# Mutating an antibody Fv against a bacterial NFACT RNA-binding domain-containing protein

The target was a bacterial NFACT RNA-binding domain-containing protein.

Target sequence: MMPEVFEYVLPGDWIVLAGKTDADNDRLSLKIAKSDDWWFHVRGMPGSHVILRAKKGVEPDRETLKRAAAIAAYHSKARNGGVVAVSCTQARYVSKPPGAKPGTVSIRKEIVLKVHPGIEER

Starting Fv, with heavy (HC) and light (LC) chains each numbered sequentially: VH: EVQLQQSGPELEKPGASVKISCMASGYTFTDFDINWVKQSNGKSLEWIGNIFTEYDEARYNQKFKDKATLTVDKSSSTAYMQLKSLTSEDSAVYYCAREPDGLNPDDDETYWGQGTSVTVSS VL: DIVMTQSPATLSVTPGDRVSLSCRASQSIEYYVHWYQQKSHESPRLLIKYADESVIPSRFSGSGSGSDFTLSINSVEPEDVGVYYCQNMLSDVKTFGSGTKLEIK

Predicted structure:
Amino acid sequence: MMPEVFEYVLPGDWIVLAGKTDADNDRLSLKIAKSDDWWFHVRGMPGSHVILRAKKGVEPDRETLKRAAAIAAYHSKARNGGVVAVSCTQARYVSKPPGAKPGTVSIRKEIVLKVHPGIEER
Amino acid sequence: EVQLQQSGPELEKPGASVKISCMASGYTFTDFDINWVKQSNGKSLEWIGNIFTEYDEARYNQKFKDKATLTVDKSSSTAYMQLKSLTSEDSAVYYCAREPDGLNPDDDETYWGQGTSVTVSS
Amino acid sequence: DIVMTQSPATLSVTPGDRVSLSCRASQSIEYYVHWYQQKSHESPRLLIKYADESVIPSRFSGSGSGSDFTLSINSVEPEDVGVYYCQNMLSDVKTFGSGTKLEIK
């Protein structure tokens, strides 16, 4: 059963999923995301967990990763601000600490992307 | 080879303004943000702010918001910091520094300019 | 603004010593801390990013999370003389600690 998500299609037919609630974020990040999927969340503030679905044998380019990060920034408290710092890693590096609240996860191998919030799908 | 070349030493009178340049080479200028740092008395480091070069958008330490203005010229790959209404407390060495980009696996370093000495006589 | 407190202010050591430098944040910054080395008359150099990720394979390692962080040097050499700074990387205002000066006895 899929969590409640916003779904986006980026150039190159890349699929992006953004969780709607804290529970949807947990399901998306920990149950639905596959190990090689890319995971995004704004740094230091509330926001959706965002997944960019991996493609076999194809690596997303810089533009694709930044567009997915922009979607994460759009689904956050920083939506109407300027540049937002977004954490990025692969889903295999996302875990739920014991006792953590819904929507709270721990990550490793973080890459930080700086983007304007936006949902441009082209 | 990545380089940040800063403009030369400045000697100014109180009340004047100075504009320090930081010319970048050896990389794609708009892929990396530029931080500005003040160092007083050879030890005390203070973060002044950063500029998101892709967006020409700055963030400031509140202490420096009325003192410093950060800008970029993308065509010359140059970042600028202007200090206004100089006082003896502005006498320091000022650095520009490129923030690492996590999308480049060879880019685990912060590159710093050589520093620009500003001396305000009084 | 998050205050970064470094201790000790000065650390005098003998070559070969294993040393630890402390950095405390005034509130949790998770793992968002960088460590820099600055030698005399040089620009600062990034040693550790995000608490424990070494930039260059070296005698330097980082540890800690939350509000307490440590930079360790497993065998001090004379060229390690300098000032070591931690920096908050979580907030938009990226404050530095006051530094720890490392010197040889």

Nothing was measured in the lab: all structures were computed, and each effect was judged from the predicted interface.

## Trial 1: HC D33N, HC Y55T and LC Y32L

HC D33 formed a salt bridge with target K114. HC Y55 lay against target V83, V115 and H116, hydrogen-bonding to the H116 backbone, while LC Y32 touched target R43 and hydrogen-bonded to E110. Replacing all three was predicted to be strongly deleterious, and the starting design remained the current lead. No reliable binding pose emerged. Losing a charge and two rings probably removed too much, though their shares could not be separated.

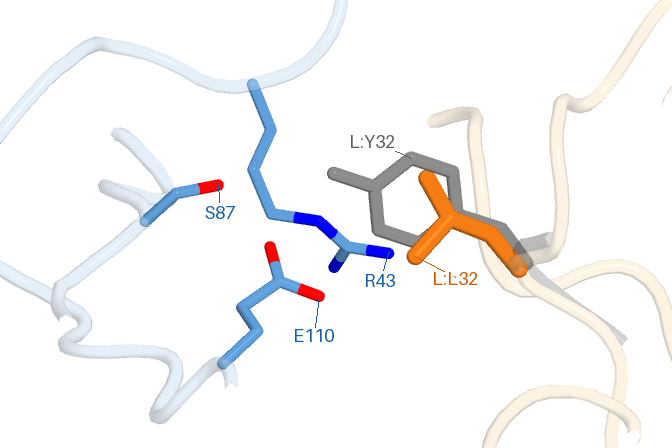
LC Y32L overlaid on the earlier pose near target R43, S87 and E110, with the old side chain gray, the new orange and target residues blue. The close-ups each come from a single predicted structure, whose polar contacts are dashed; the description keeps to bonds found in a majority of the models.

## Trial 2: LC M89N

In CDR-L3, LC M89 hydrogen-bonded to target R43 through its backbone. Asparagine was predicted to be beneficial, and this variant became the current lead. It kept that bond and added another to R43, plausibly because an amide oxygen suits arginine better than methionine's nonpolar side chain does.

Elsewhere, LC Y50 gained hydrogen bonds to target R108 and E110, and LC E53 a salt bridge to R108. Target K114 lost both its salt bridge with HC E99 and its like-charge encounter with LC K94, while HC L103 left target L113.

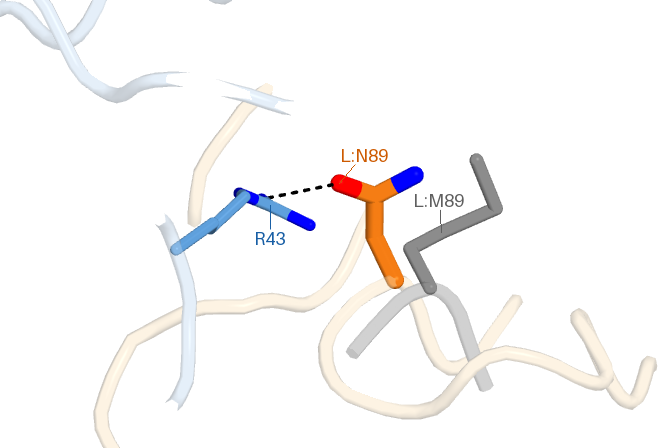
LC M89N beside target R43.

## Trial 3: LC D92N

LC D92, also in CDR-L3, had no consistent target contact. Removing its charge was predicted to be strongly deleterious. Asparagine found no partner either; HC L103 regained target L113, and HC Y55 lost its bond to the target H116 backbone. These small shifts did not explain the penalty.

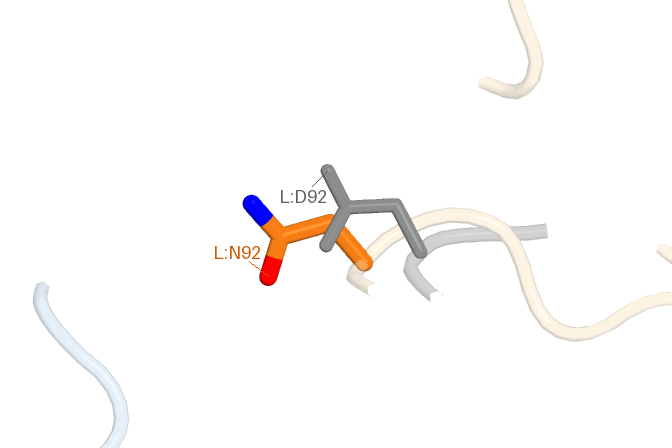
LC D92N, with no target residue near enough to draw.

## Trial 4: HC D31E, HC D108N and LC L90W

HC D31 in CDR-H1 rested against target R62 in a salt bridge, HC D108 in CDR-H3 had no regular partner, and LC L90 grazed target R43. The combination was predicted to be beneficial and joined LC M89N in the current lead.

Each new residue behaved much like the old. HC L103 recovered target L113, while the LC Y50 bond to target R108 and the extra LC N89 bond to target R43 disappeared. The contacts left the gain unexplained, and no single mutation could take credit.

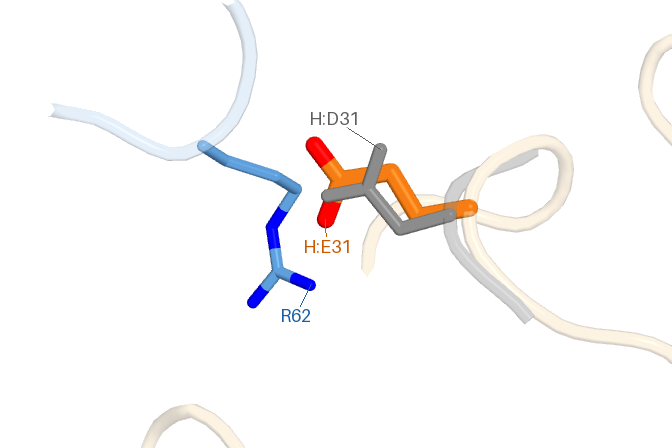
HC D31E beside target R62.

## Trial 5: HC E57Y, HC D106M and LC D92N

HC E57 in CDR-H2 sat against target G82 and V83, hydrogen-bonding to the V83 backbone and H116. Neither HC D106 nor LC D92 made lasting contact. The predicted effect was strongly deleterious, and the Fv could not be placed reliably. Tyrosine may have disrupted the glutamate's bonds, but LC D92N had already been costly alone.

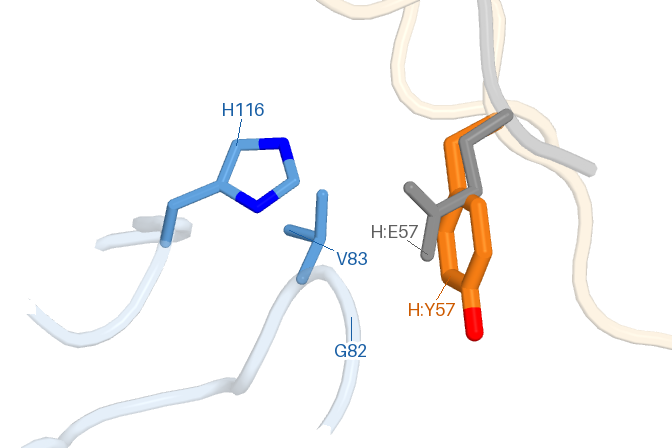
HC E57Y near target G82, V83 and H116.

## Trial 6: HC F52Y, HC G102S and LC Y32F

HC F52 lay against target V83 and K114, HC G102 brushed target I111, and LC Y32 leaned on target R43. Adding two hydroxyl groups and removing one was predicted to be highly deleterious. With no trustworthy pose, the cause stayed unclear, although each change looked conservative.

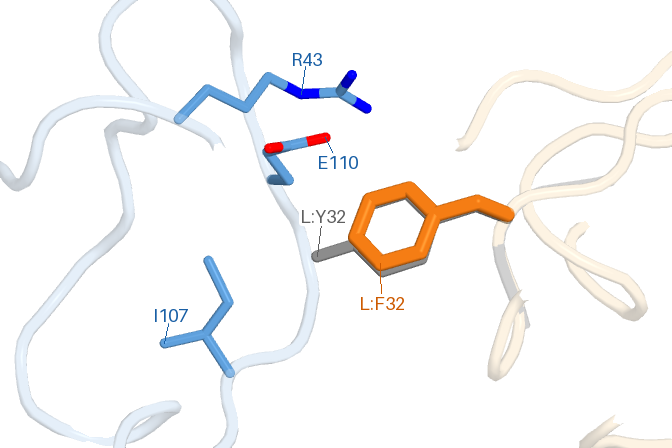
LC Y32F overlaid on the earlier pose near target R43, I107 and E110.

## Trial 7: HC D106M, LC Y32F and LC V55G

Of these residues, only LC Y32 in CDR-L1 consistently touched the target, at R43. Together the mutations were predicted to be strongly deleterious. Phenylalanine settled against target E110 instead, and the other two positions stayed unengaged. The hydroxyl may have helped orient the ring, though the accompanying mutations could have disturbed their loops.

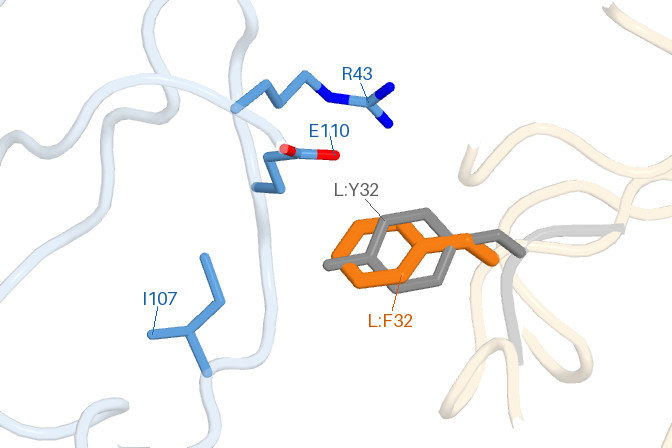
LC Y32F among target R43, I107 and E110.

## Trial 8: LC D92N

In the current lead, LC D92 still lacked a steady partner. Its amide replacement was again predicted to be strongly deleterious, this time leaving no dependable pose. Since the target site was rich in lysine and arginine, longer-range attraction to the aspartate was one possible explanation; support for the loop's shape was another.

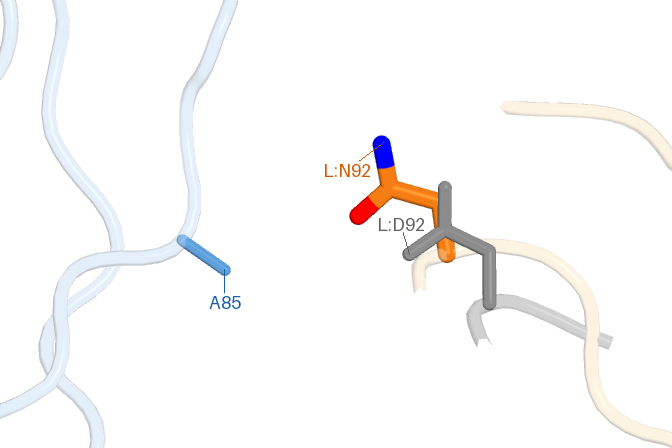
LC D92N near target A85.

## Trial 9: HC R59Y, HC D101Q and LC Y31W

HC R59 hydrogen-bonded to the target V83 backbone, and HC D101 formed a salt bridge with target R62. LC Y31 bonded to the target I107 backbone and rested on R108. This set was predicted to be severely deleterious, and the binding geometry became uncertain. Each mutation altered a polar group already in use, so any could have contributed.

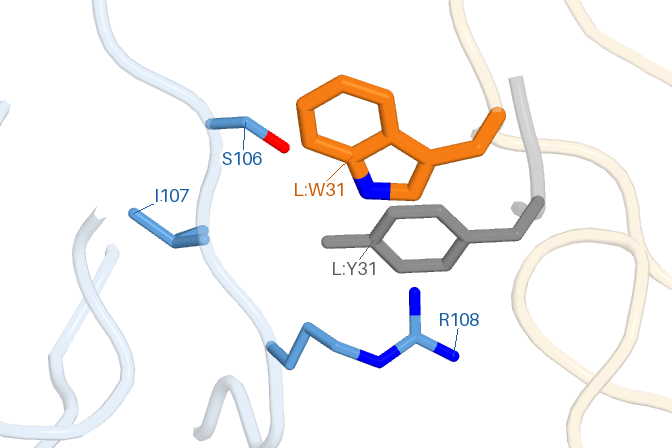
LC Y31W near target S106, I107 and R108.

## Trial 10: HC G102S

HC G102 in CDR-H3 made only glancing contact with target I111. Serine was predicted to be deleterious, though less so than the combination in trial 6. It packed against I111, so closer contact brought no benefit. Glycine's small size or backbone freedom may have suited this loop better.

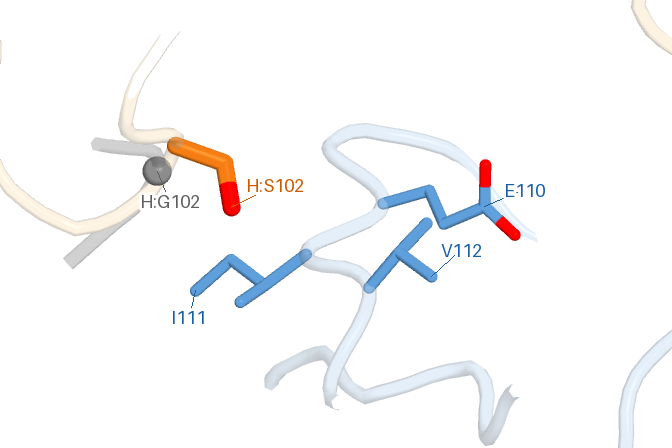
HC G102S beside target E110, I111 and V112.

## Trial 11: HC D101Y, LC Y31E and LC E53Q

HC D101 paired with target R62, LC Y31 engaged target I107 and R108, and LC E53 skimmed target K109. A strongly deleterious effect was predicted. The pose shifted: HC Y101 lay against target V112, neither new LC residue held a contact, and HC L103 lost target L65 and I111. Removing anchors on both chains probably let the Fv slide.

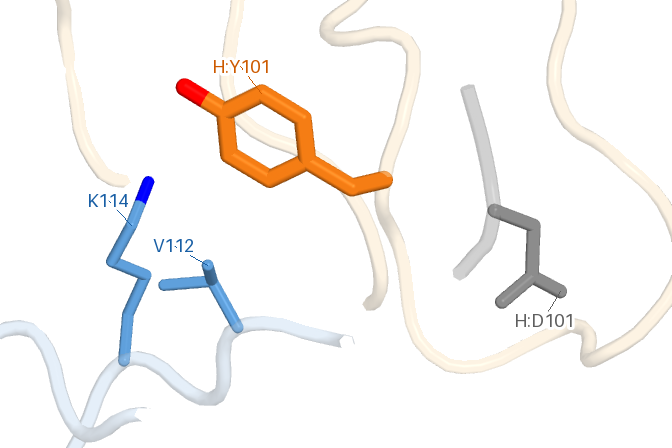
HC D101Y near target V112 and K114, with the old binder overlaid on the new pose.

## Trial 12: HC F52I, HC Y55K and HC L103F

HC F52 and HC Y55 both touched target V83, also reaching K114 and H116 respectively. HC L103 nestled among target R62, L65, I111 and L113. Changing all three was predicted to be highly deleterious, with no convincing arrangement of the complex. Phenylalanine may have crowded the leucine's hydrophobic patch, while lysine brought positive charge toward a basic surface.

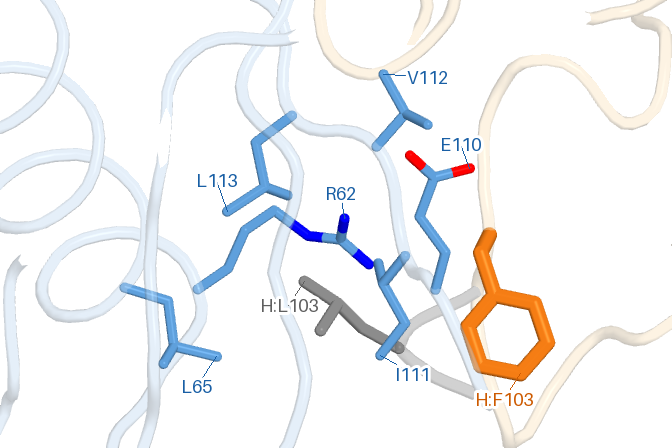
HC L103F overlaid on the earlier pose near target R62, L65, I111 and L113.

## Trial 13: HC F52W, HC R59V and LC Y50R

HC F52 contacted target V83 and K114, and HC R59 bonded to the V83 backbone. LC Y50 in CDR-L2 lay against target E110 and hydrogen-bonded to it. The trio was predicted to be strongly deleterious and yielded no reliable pose. Tryptophan was possibly too bulky, and valine's side chain could not replace arginine's hydrogen bond.

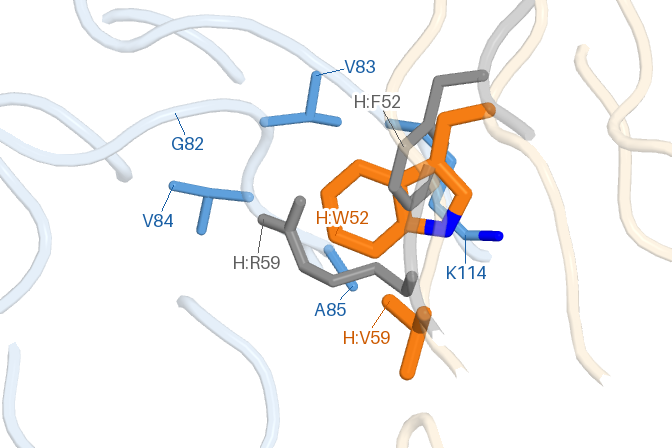
HC F52W and HC R59V overlaid on the earlier pose near target G82 to A85 and K114.

## Trial 14: HC Y55L

The ring of HC Y55 in CDR-H2 covered target V83 and H116. Leucine alone was predicted to be strongly deleterious. It touched both residues, but HC E54 lost its salt bridge to target K66 and HC E57 its hydrogen bond to target H116. Tyrosine therefore seemed to position its neighbors as well as supply packing.

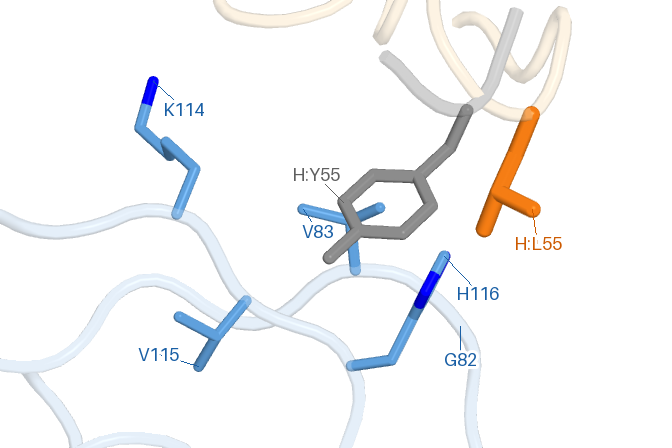
HC Y55L near target G82, V83 and K114 to H116.

## Trial 15: HC E54K, HC E57K and LC Y50V

HC E54 paired with target K66, HC E57 bonded to target V83 and H116, and LC Y50 engaged target E110. These mutations were predicted to be severely deleterious, leaving the Fv's placement unresolved. Repulsion after two charge reversals was a likely cause, though losing the tyrosine may also have mattered.

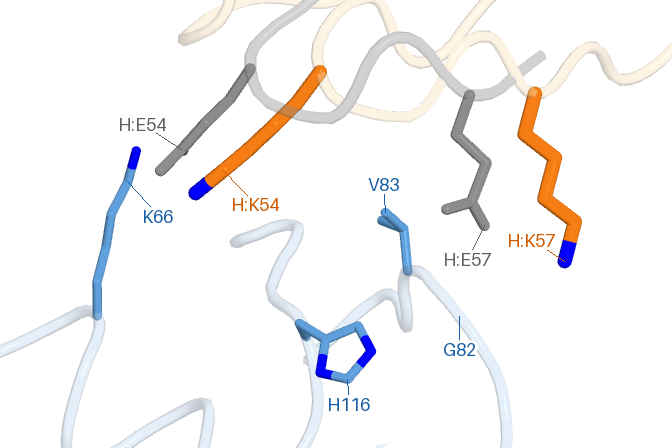
HC E54K and HC E57K near target K66, G82, V83 and H116.

## The final design and what the target favored

The best design came from trial 4 and carried HC D31E, HC D108N, LC M89N and LC L90W. It was predicted to be far better than the start, with moderate confidence in its interface.

Final sequence: VH: EVQLQQSGPELEKPGASVKISCMASGYTFTEFDINWVKQSNGKSLEWIGNIFTEYDEARYNQKFKDKATLTVDKSSSTAYMQLKSLTSEDSAVYYCAREPDGLNPDDNETYWGQGTSVTVSS VL: DIVMTQSPATLSVTPGDRVSLSCRASQSIEYYVHWYQQKSHESPRLLIKYADESVIPSRFSGSGSGSDFTLSINSVEPEDVGVYYCQNNWSDVKTFGSGTKLEIK

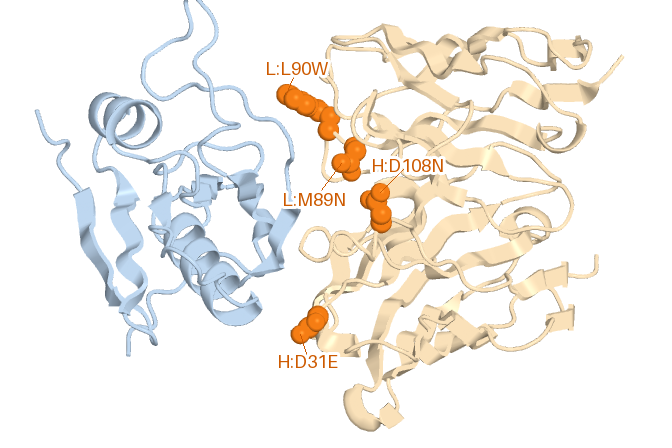
The final complex, with the target pale blue, the binder pale orange and mutated side chains as orange spheres.

The predictions favored acids facing this basic site: HC E31 and D101 at target R62, HC D33 at target K114, HC E54 at target K66, and LC D52 at target R108. Packing came from HC L103 on the patch around target L65, I111 and L113, and from the rings of HC F52 and Y55 around target V83. HC E57 and R59 hydrogen-bonded to that valine's backbone. LC Y31, Y32 and Y50 met target R108, R43 and E110 respectively.

Many of these positions were changed only in groups, or never. The single mutations gave the clearest guidance, favoring asparagine over methionine at LC 89 and keeping tyrosine at HC 55, glycine at HC 102 and aspartate at LC 92, even though that aspartate had no steady contact. More tentatively, the predictions argued against making CDR-H2 more positive, enlarging well-seated hydrophobic residues, or removing polar groups that already had partners.